# Fitting a nanobody to a bacterial DUF4258 protein

The surface this nanobody comes to cover, on a bacterial DUF4258 domain-containing protein, is a patch of helix, loop and strand that mixes aromatic, polar and charged side chains. Every structure and binding outcome here is a computed estimate, presumably reasonable but never measured.

Target: MQVTKHAKERMKERCGLNDKSSERLAKIAYEKGLRHGDLTGNLKKWVDKQYFYNRQANQVRLYGDKAYIFHNQKLITVIQIPHNLVKEVVRISKKGIGVGC

Starting nanobody: EVQLVESGGGLVQAGGSLRLSCAASGFTLSIANTTWYRQAPGKEREWVAAINSGGETIYADSVKGRFTISRDNSKNTVYLQMNSLKPEDTAVYYCNVRIPVGDGYLDEYWGQGTQVTVSS

Predicted starting complex, target first:
């Protein structure tokens, strides 16, 4: 999984991960995270804002309490999901897989 | 079939105004993120203004206070009102939309562009 320099810095800052662990988690998030089409309500609105501010992005995955922002299969950045919306991620996730970091 | 048709470009004197339109068919603009880009000869394409599905707007610093993006959902059209035009605003202006598709990707579509020329 390709990860930008910016995304590696965000993964270290927000998740405490080194480069190899960041690449592994990005792959897991890409494969198992919630997709734009899975979302409704305020969570969907919040994700739409992230596309708006990250105009290079064409995919998002919500995994744990983080949003992973991609262009194709390249991780561009990682964003903290607002606390009040994380509950919605858990509710939608049928596997509860997304502990994230 | 998704189609975007820009219009409203032309020749205008510095200090003047133009309103560009981006009329969409094959989808509803209210679900899309729409961005106006421009490209001057010999330069890279740059974003100018954008409006999202929720109606929020953002502007590049070079046009803030002079340009206004808006959407009329009844006409499925996005507008760019350009006031206080300067020679450096001369470019081909492109309408860009990003639309959600079924597998969680955003598809991207471009219009063919409309020329804006600002004379001194």
């Amino acid at each position: 999984m390709q990860v930008t320099k910016h995304a590696k810095e965000r993964m270290k800052e927000r998740c405490g991960l080194n480069d190899k662990s960041s690449e592994r988690l990005a792959k897991i998030a890409y494969e198992k995270g919630l997709r734009h089409g899975d979302l409704t309500g305020n969570l969907k609105k919040w994700v739409d804002k992230q596309y708006f501010y990250n105009r290079q992005a064409n995919q998002v995955r919500l995994y744990g309490d983080k949003a992973y922002i991609f262009h194709n299969q390249k991780l561009i950045t990682v964003i903290q999901i607002p606390h009040n919306l994380v509950k919605e991620v858990v509710r939608i996730s049928k596997k509860g897989i997304g502990v994230g970091c | 079939e998704v189609q975007l048709v820009e219009s409203g470009g032309g020749l205008v004197q510095a200090g003047g105004s133009l309103r560009l339109s981006c009329a969409a068919s094959g989808f509803t603009l209210s679900i899309a993120n729409t961005t106006w880009y421009r490209q001057a000869p010999g330069k890279e394409r740059e974003w100018v203004a954008a409006i999202n599905s929720g109606g929020e707007t953002i502007y590049a610093d070079s046009v803030k206070g002079r340009f206004t993006i808006s959407r009329d959902n009844s006409k499925n059209t996005v507008y760019l009102q350009m006031n206080s035009l300067k020679p450096e605003d001369t470019a081909v202006y492109y309408c860009n939309v990003r639309i959600p598709v079924g597998d969680g990707y955003l598809d991207e579509y471009w219009g063919q562009g409309t020329q804006v020329t600002v004379s001194s």

Numbering runs sequentially along each chain, without an antibody scheme. Every replacement is in the binder, and each trial is made from and compared with the reference, the best design so far.

## CDR1 and CDR2

Trial 1. The starting design has no reliable placement on the target, so Thr35 in CDR1 has no known partner. Does binding rise after Thr35→Arg?

Prediction: No, it falls. The long, positive side chain leaves the placement uncertain, with no contacts to explain the decline.

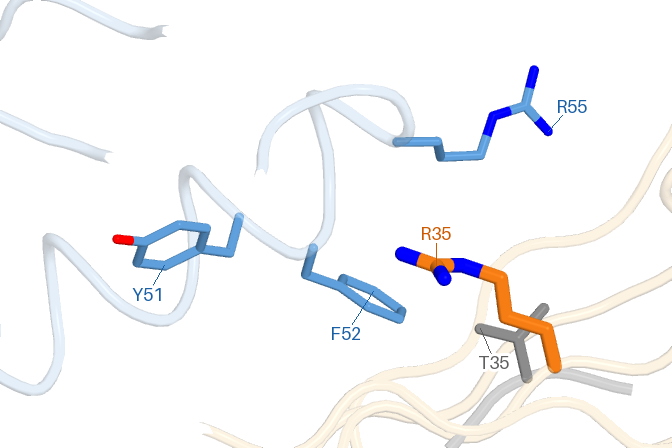
Thr35→Arg near target Tyr51, Phe52 and Arg55, with the old side chain gray, the new one orange and target residues blue. Here and below, any dashes link polar atoms that lie close in one sampled model; the text goes by what most predictions agree on, which may be fewer bonds.

Trial 2. Asn33, also in CDR1, has no dependable contacts either. Is Asn33→Lys an improvement over the reference?

Prediction: No, it is a step backward. The complex remains unsettled, so the cause is unclear.

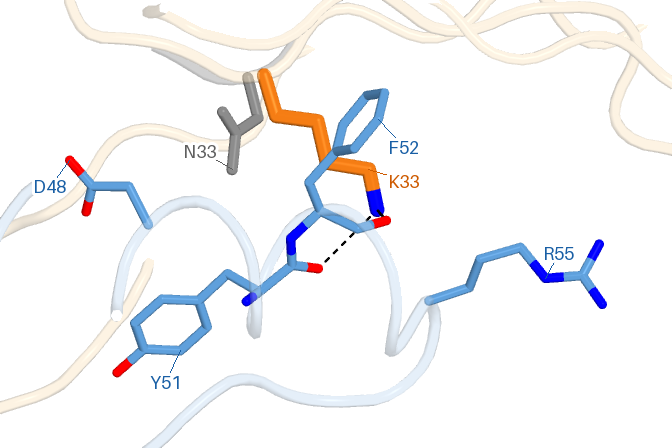
Asn33→Lys with target Asp48, Tyr51, Phe52 and Arg55.

Trial 3. Glu56 in CDR2 likewise lacks an assignable partner. How does binding respond to Glu56→Phe?

Prediction: It is impaired. Trading an acid for an aromatic ring yields no trustworthy pose, and the starting design remains the reference.

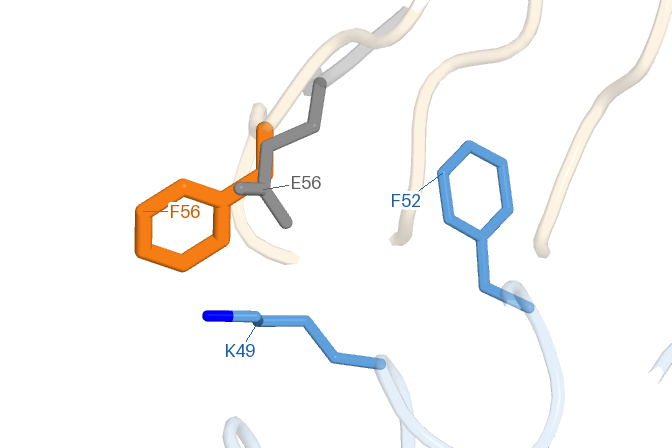
Glu56→Phe with target Lys49 and Phe52.

## The CDR3 loop

Trial 4. Leu106 lies in CDR3, with no established contacts. Is Leu106→Ile a gain, a loss or a wash?

Prediction: A gain, and the new reference. The binder now has a defined pose, with Ile106 resting against target Tyr51 and Asn58 and forming a backbone-to-backbone hydrogen bond with the latter. Isoleucine branches at its beta carbon, which favors an extended backbone and may help it pair with the target's strand.

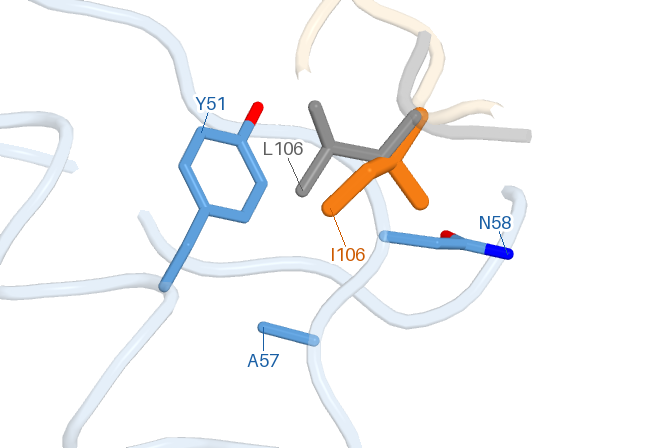
Leu106→Ile with target Tyr51, Ala57 and Asn58.

Trial 5. Val101 in CDR3 only grazes target His36. Is the binder improved by Val101→Arg?

Prediction: It appears so, and Arg101 is carried forward. It brushes target His36 and Gly37, too lightly to explain the gain. A polar side chain may simply suit a largely exposed position.

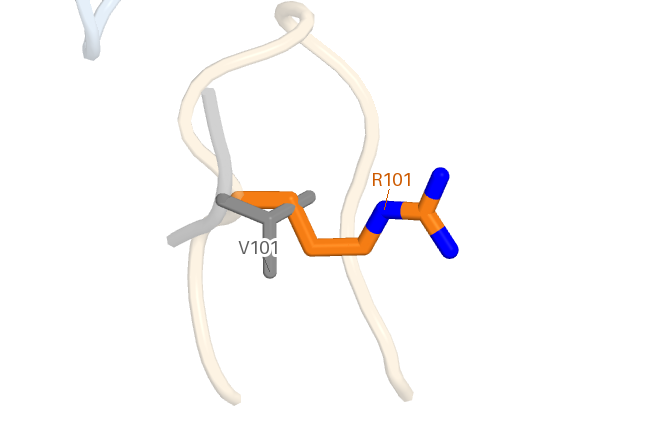
Val101→Arg, with no target residue near enough to be drawn.

Trial 6. Pro100 leans on target His36 and Tyr51, and Ile106 on target Tyr51 and Asn58. Would one regret ordering Pro100→Phe/Ile106→Ala?

Prediction: Probably, since binding gets much worse. Phe100 keeps both partners, while Ala106 holds Asn58 but loses Tyr51. Binder Arg98 also stops resting on target Arg55, and binder Gly102 loses its backbone bond to target Gly37. The loop may fit less snugly, though neither replacement can be blamed alone.

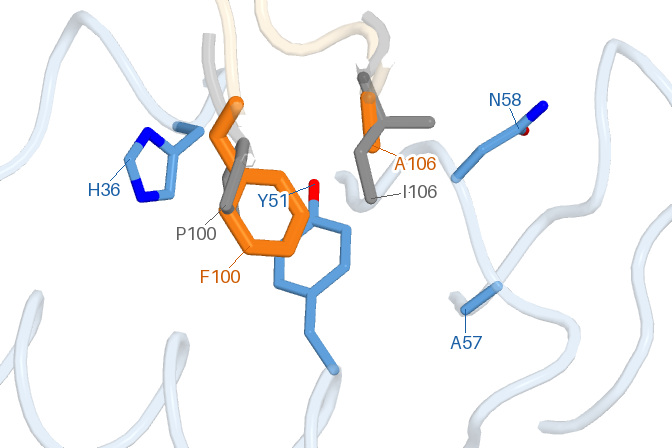
Pro100→Phe/Ile106→Ala with target His36, Tyr51, Ala57 and Asn58.

## Around target Phe52 and Arg55

Trial 7. Binder Asn52 in CDR2 sits against target Phe52. Does binding rise after Asn52→Met?

Prediction: No, it falls. Met52 reaches target Lys49 as well as Phe52, but its neighbors shift. Binder Thr35 and Trp47 meet that ring as Asn33 and Glu56 leave it. Asn33 gains a hydrogen bond to the backbone of target Asp48, and Trp47 parts from target Arg55. The longer side chain may disturb an arrangement that suits the compact asparagine.

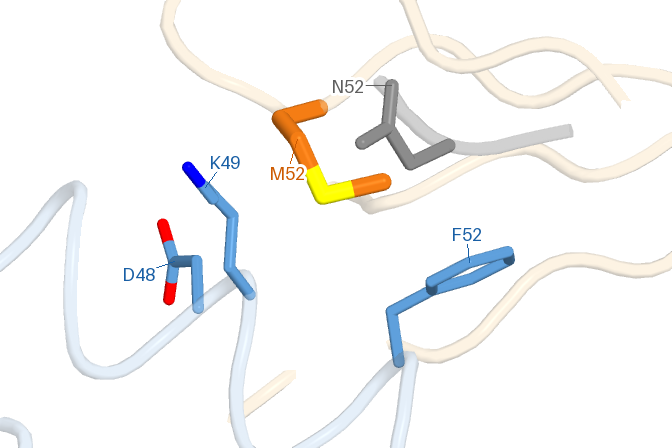
Asn52→Met with target Asp48, Lys49 and Phe52.

Trial 8. Ala50 in CDR2 touches target Phe52, while Ile106 lies against target Tyr51 and Asn58. Is Ala50→Gly/Ile106→Gln an improvement over the reference?

Prediction: No, it is a large step backward, and the pose becomes unreliable. Glycine removes a methyl group and glutamine makes a hydrophobic position polar, so either or both could be responsible.

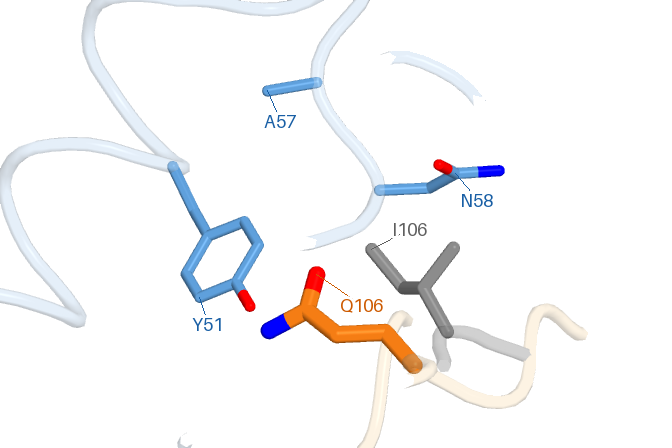
Ile106→Gln, one of the two replacements, with target Tyr51, Ala57 and Asn58.

Trial 9. Arg98 in CDR3 hydrogen-bonds to the backbone of target Tyr51, Arg55 and Ala57, and also lies along Arg55. How does binding respond to Arg98→Leu?

Prediction: It is severely impaired, with no dependable placement left. Leucine's side chain cannot donate hydrogen bonds, so the loss probably reflects the missing links to the target's backbone.

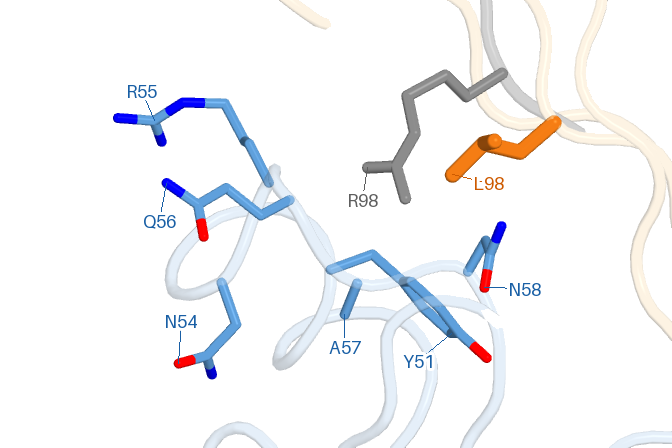
Arg98→Leu with target Tyr51 and Asn54 through Asn58.

Trial 10. Binder Ala50 and Asn52 both contact target Phe52. Is Ala50→Leu/Asn52→Asp a gain, a loss or a wash?

Prediction: A heavy loss, leaving the binder's position uncertain. Leucine may crowd the ring, and aspartate may be costly to bury beside it, but the two effects cannot be separated.

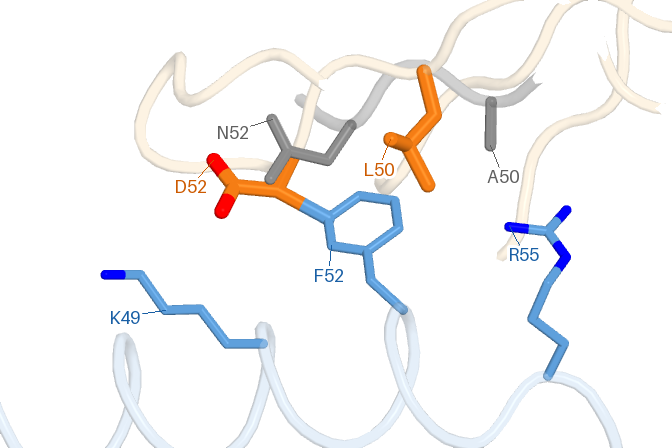
Ala50→Leu/Asn52→Asp with target Lys49, Phe52 and Arg55.

Trial 11. The reference retains Arg98, bonded to the backbone of target Tyr51, Arg55 and Ala57. Is the binder improved by Arg98→Tyr?

Prediction: It appears not, as binding worsens sharply and no credible pose remains. A hydroxyl on a rigid ring probably cannot stand in for arginine's spread of hydrogen-bond donors.

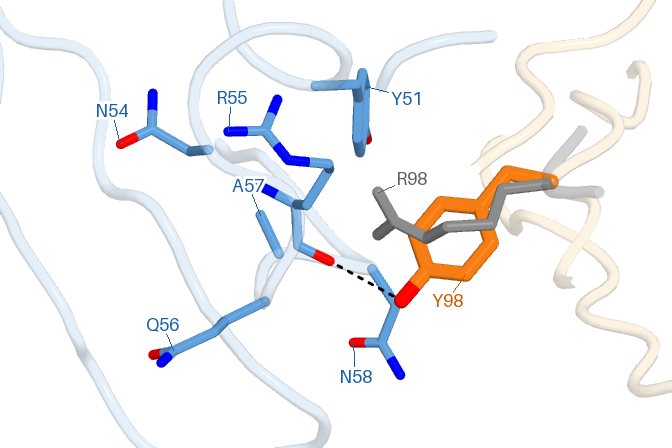
Arg98→Tyr with target Tyr51 and Asn54 through Asn58.

Trial 12. Binder Asn52 still adjoins target Phe52. Would one regret ordering Asn52→Lys?

Prediction: Probably, because binding gets far worse and the complex loses its defined arrangement. Lysine shares methionine's apparently unwelcome length and adds a positive charge near target Lys45 and Lys49, which may compound the problem.

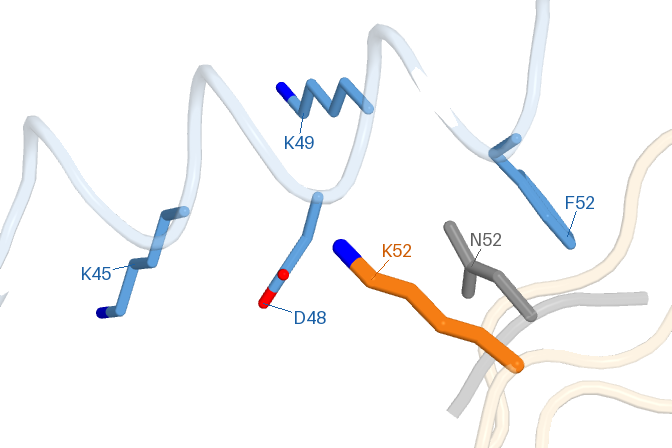
Asn52→Lys with target Lys45, Asp48, Lys49 and Phe52.

Trial 13. Arg98 both rests on target Arg55 and bonds to the surrounding backbone. Does binding rise after Arg98→His?

Prediction: No, it falls steeply. His98 still touches Arg55 but makes none of those hydrogen bonds. Binder Thr35 gains contact with Arg55 and Tyr105 bonds to target Gln59, while Pro100 loses target Tyr51 and Gly102 its bond to target Gly37. All three substitutes at position 98 suggest that arginine's reach and multiple donors matter.

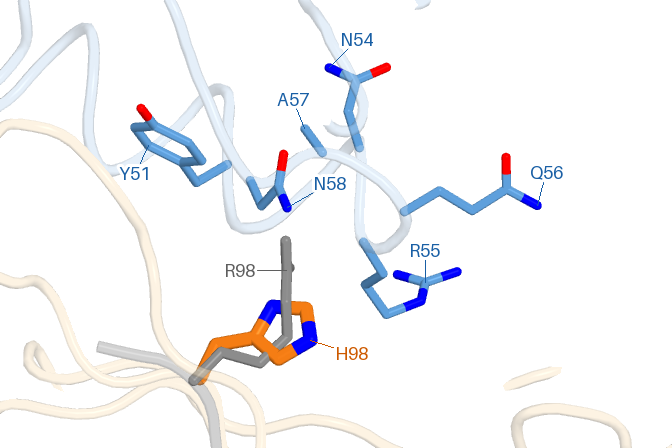
Arg98→His with target Tyr51 and Asn54 through Asn58.

## CDR3 between the target's helices and strand

Trial 14. Gly102 shares a backbone hydrogen bond with target Gly37, and Gly104 skims target Arg35, Tyr51, Asn58, Gln59 and Arg61. Is Gly102→Val/Gly104→His an improvement over the reference?

Prediction: No, it is a step backward. Val102 loses the bond and merely brushes Gly37, while His104 lightly meets Asn58 and Gln59. Binder Pro100 leaves target Tyr51, and the backbone of binder Asp103 releases target Arg35. One or both side chains may hinder the loop's turn.

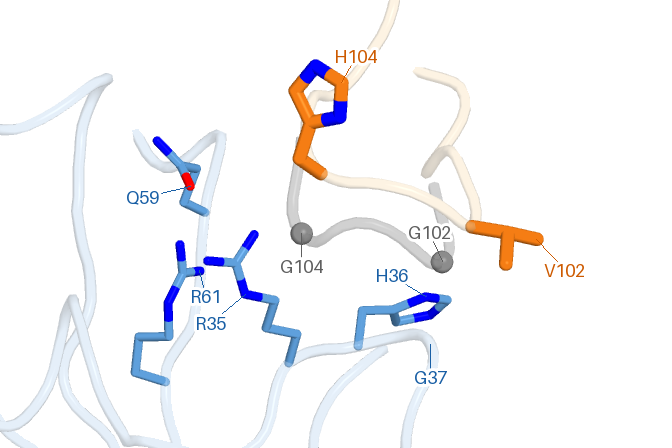
Gly102→Val/Gly104→His with target Arg35, His36, Gly37, Gln59 and Arg61.

Trial 15. Tyr105 makes only glancing contact with target Tyr30, Asn58 and Gln59. How does binding respond to Tyr105→Gly?

Prediction: It improves, and this design becomes the reference. Gly105 just grazes target Tyr51, Asn58 and Gln59, but neighboring Gly104 gains a backbone-to-backbone hydrogen bond with target Val60. Shedding a little-used ring may let the loop settle closer to the strand.

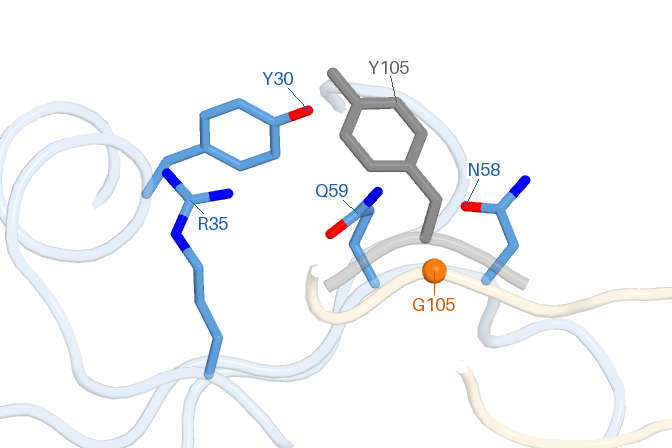
Tyr105→Gly with target Tyr30, Arg35, Asn58 and Gln59.

Trial 16. Pro100 contacts target His36 and Tyr51, and Gly102 bonds to the backbone of target Gly37. Is Pro100→Ile/Gly102→Asp a gain, a loss or a wash?

Prediction: A gain, and both replacements are kept. Ile100 adds target Asp48 to its partners, while Asp102 preserves the bond to Gly37 and nestles against that residue. The backbone of binder Arg101 now bonds to target His36, that of Asp103 switches from target Arg35 to Gln59, and Gly104 gives up target Val60. Fuller packing and a less constrained backbone at position 100 may help, but neither replacement is tested alone.

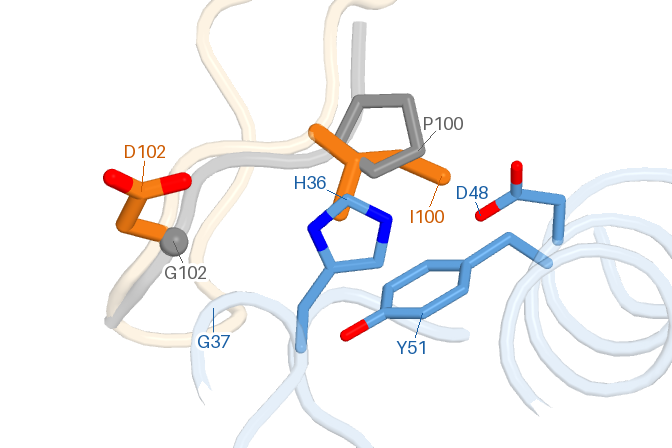
Pro100→Ile/Gly102→Asp with target His36, Gly37, Asp48 and Tyr51.

Trial 17. Ile100 now sits among target His36, Asp48 and Tyr51. Is the binder improved by Ile100→Gly?

Prediction: It appears not, for binding worsens greatly and the pose is no longer dependable. Glycine probably leaves a gap and loosens the loop where proline and isoleucine both supply packing.

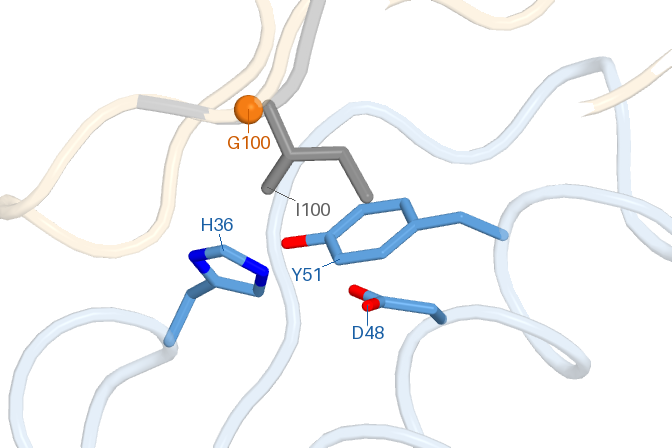
Ile100→Gly with target His36, Asp48 and Tyr51.

Trial 18. Ile106 lies against target Tyr51 and Asn58. Would one regret ordering Ile106→Val?

Prediction: Not really, as binding is about the same, and the reference keeps Ile106. Val106 touches the same two residues. Valine shares the beta branch that leucine lacks, suggesting that shape matters more here than one extra carbon.

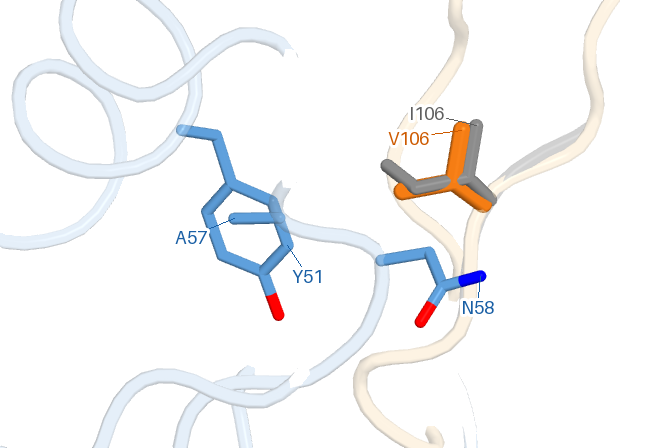
Ile106→Val with target Tyr51, Ala57 and Asn58.

## What this target wants

The best design is that of trial 16, carrying Pro100→Ile/Val101→Arg/Gly102→Asp/Tyr105→Gly/Leu106→Ile, all in CDR3. It is predicted to bind far better than the start, with a confidently modelled interface.

Final nanobody: EVQLVESGGGLVQAGGSLRLSCAASGFTLSIANTTWYRQAPGKEREWVAAINSGGETIYADSVKGRFTISRDNSKNTVYLQMNSLKPEDTAVYYCNVRIIRDDGGIDEYWGQGTQVTVSS

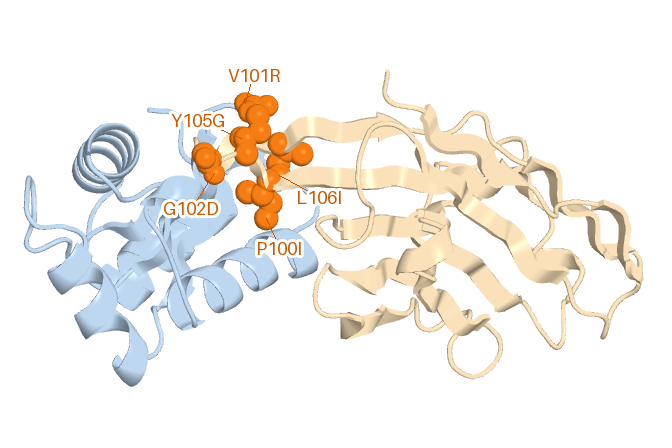
The whole final complex, with the target pale blue, the binder pale orange and side chains that differ from the start as orange spheres.

The predictions favor arginine at binder position 98, where it finally bonds to the backbone of target Arg55 and Ala57. They favor hydrophobic side chains on target Tyr51: isoleucine at 100, which also reaches His36 and Asp48, and isoleucine or valine at 106, which also meets Asn58. Between them, binder residues 101 to 104 offer backbone hydrogen bonds to target His36, Gly37, Gln59 and Tyr51, respectively. Arginine is preferred to valine at 101, and glycine to tyrosine at 105.

Target Phe52 is cradled by binder Asn33, Ala50, Asn52, Glu56 and Ile58. Glu56 and Ile58 also engage target Tyr53, and framework Trp47 rests on target Arg55. Here the predictions favor the original residues over every alternative tried, notably compact, neutral asparagine at 52.

They argue against leucine, tyrosine or histidine at binder position 98, glycine at 100, and long side chains at 52. With less certainty, because those replacements come in pairs, they also discourage resizing Ala50, putting alanine or glutamine at 106, and combining bulky residues at 102 and 104.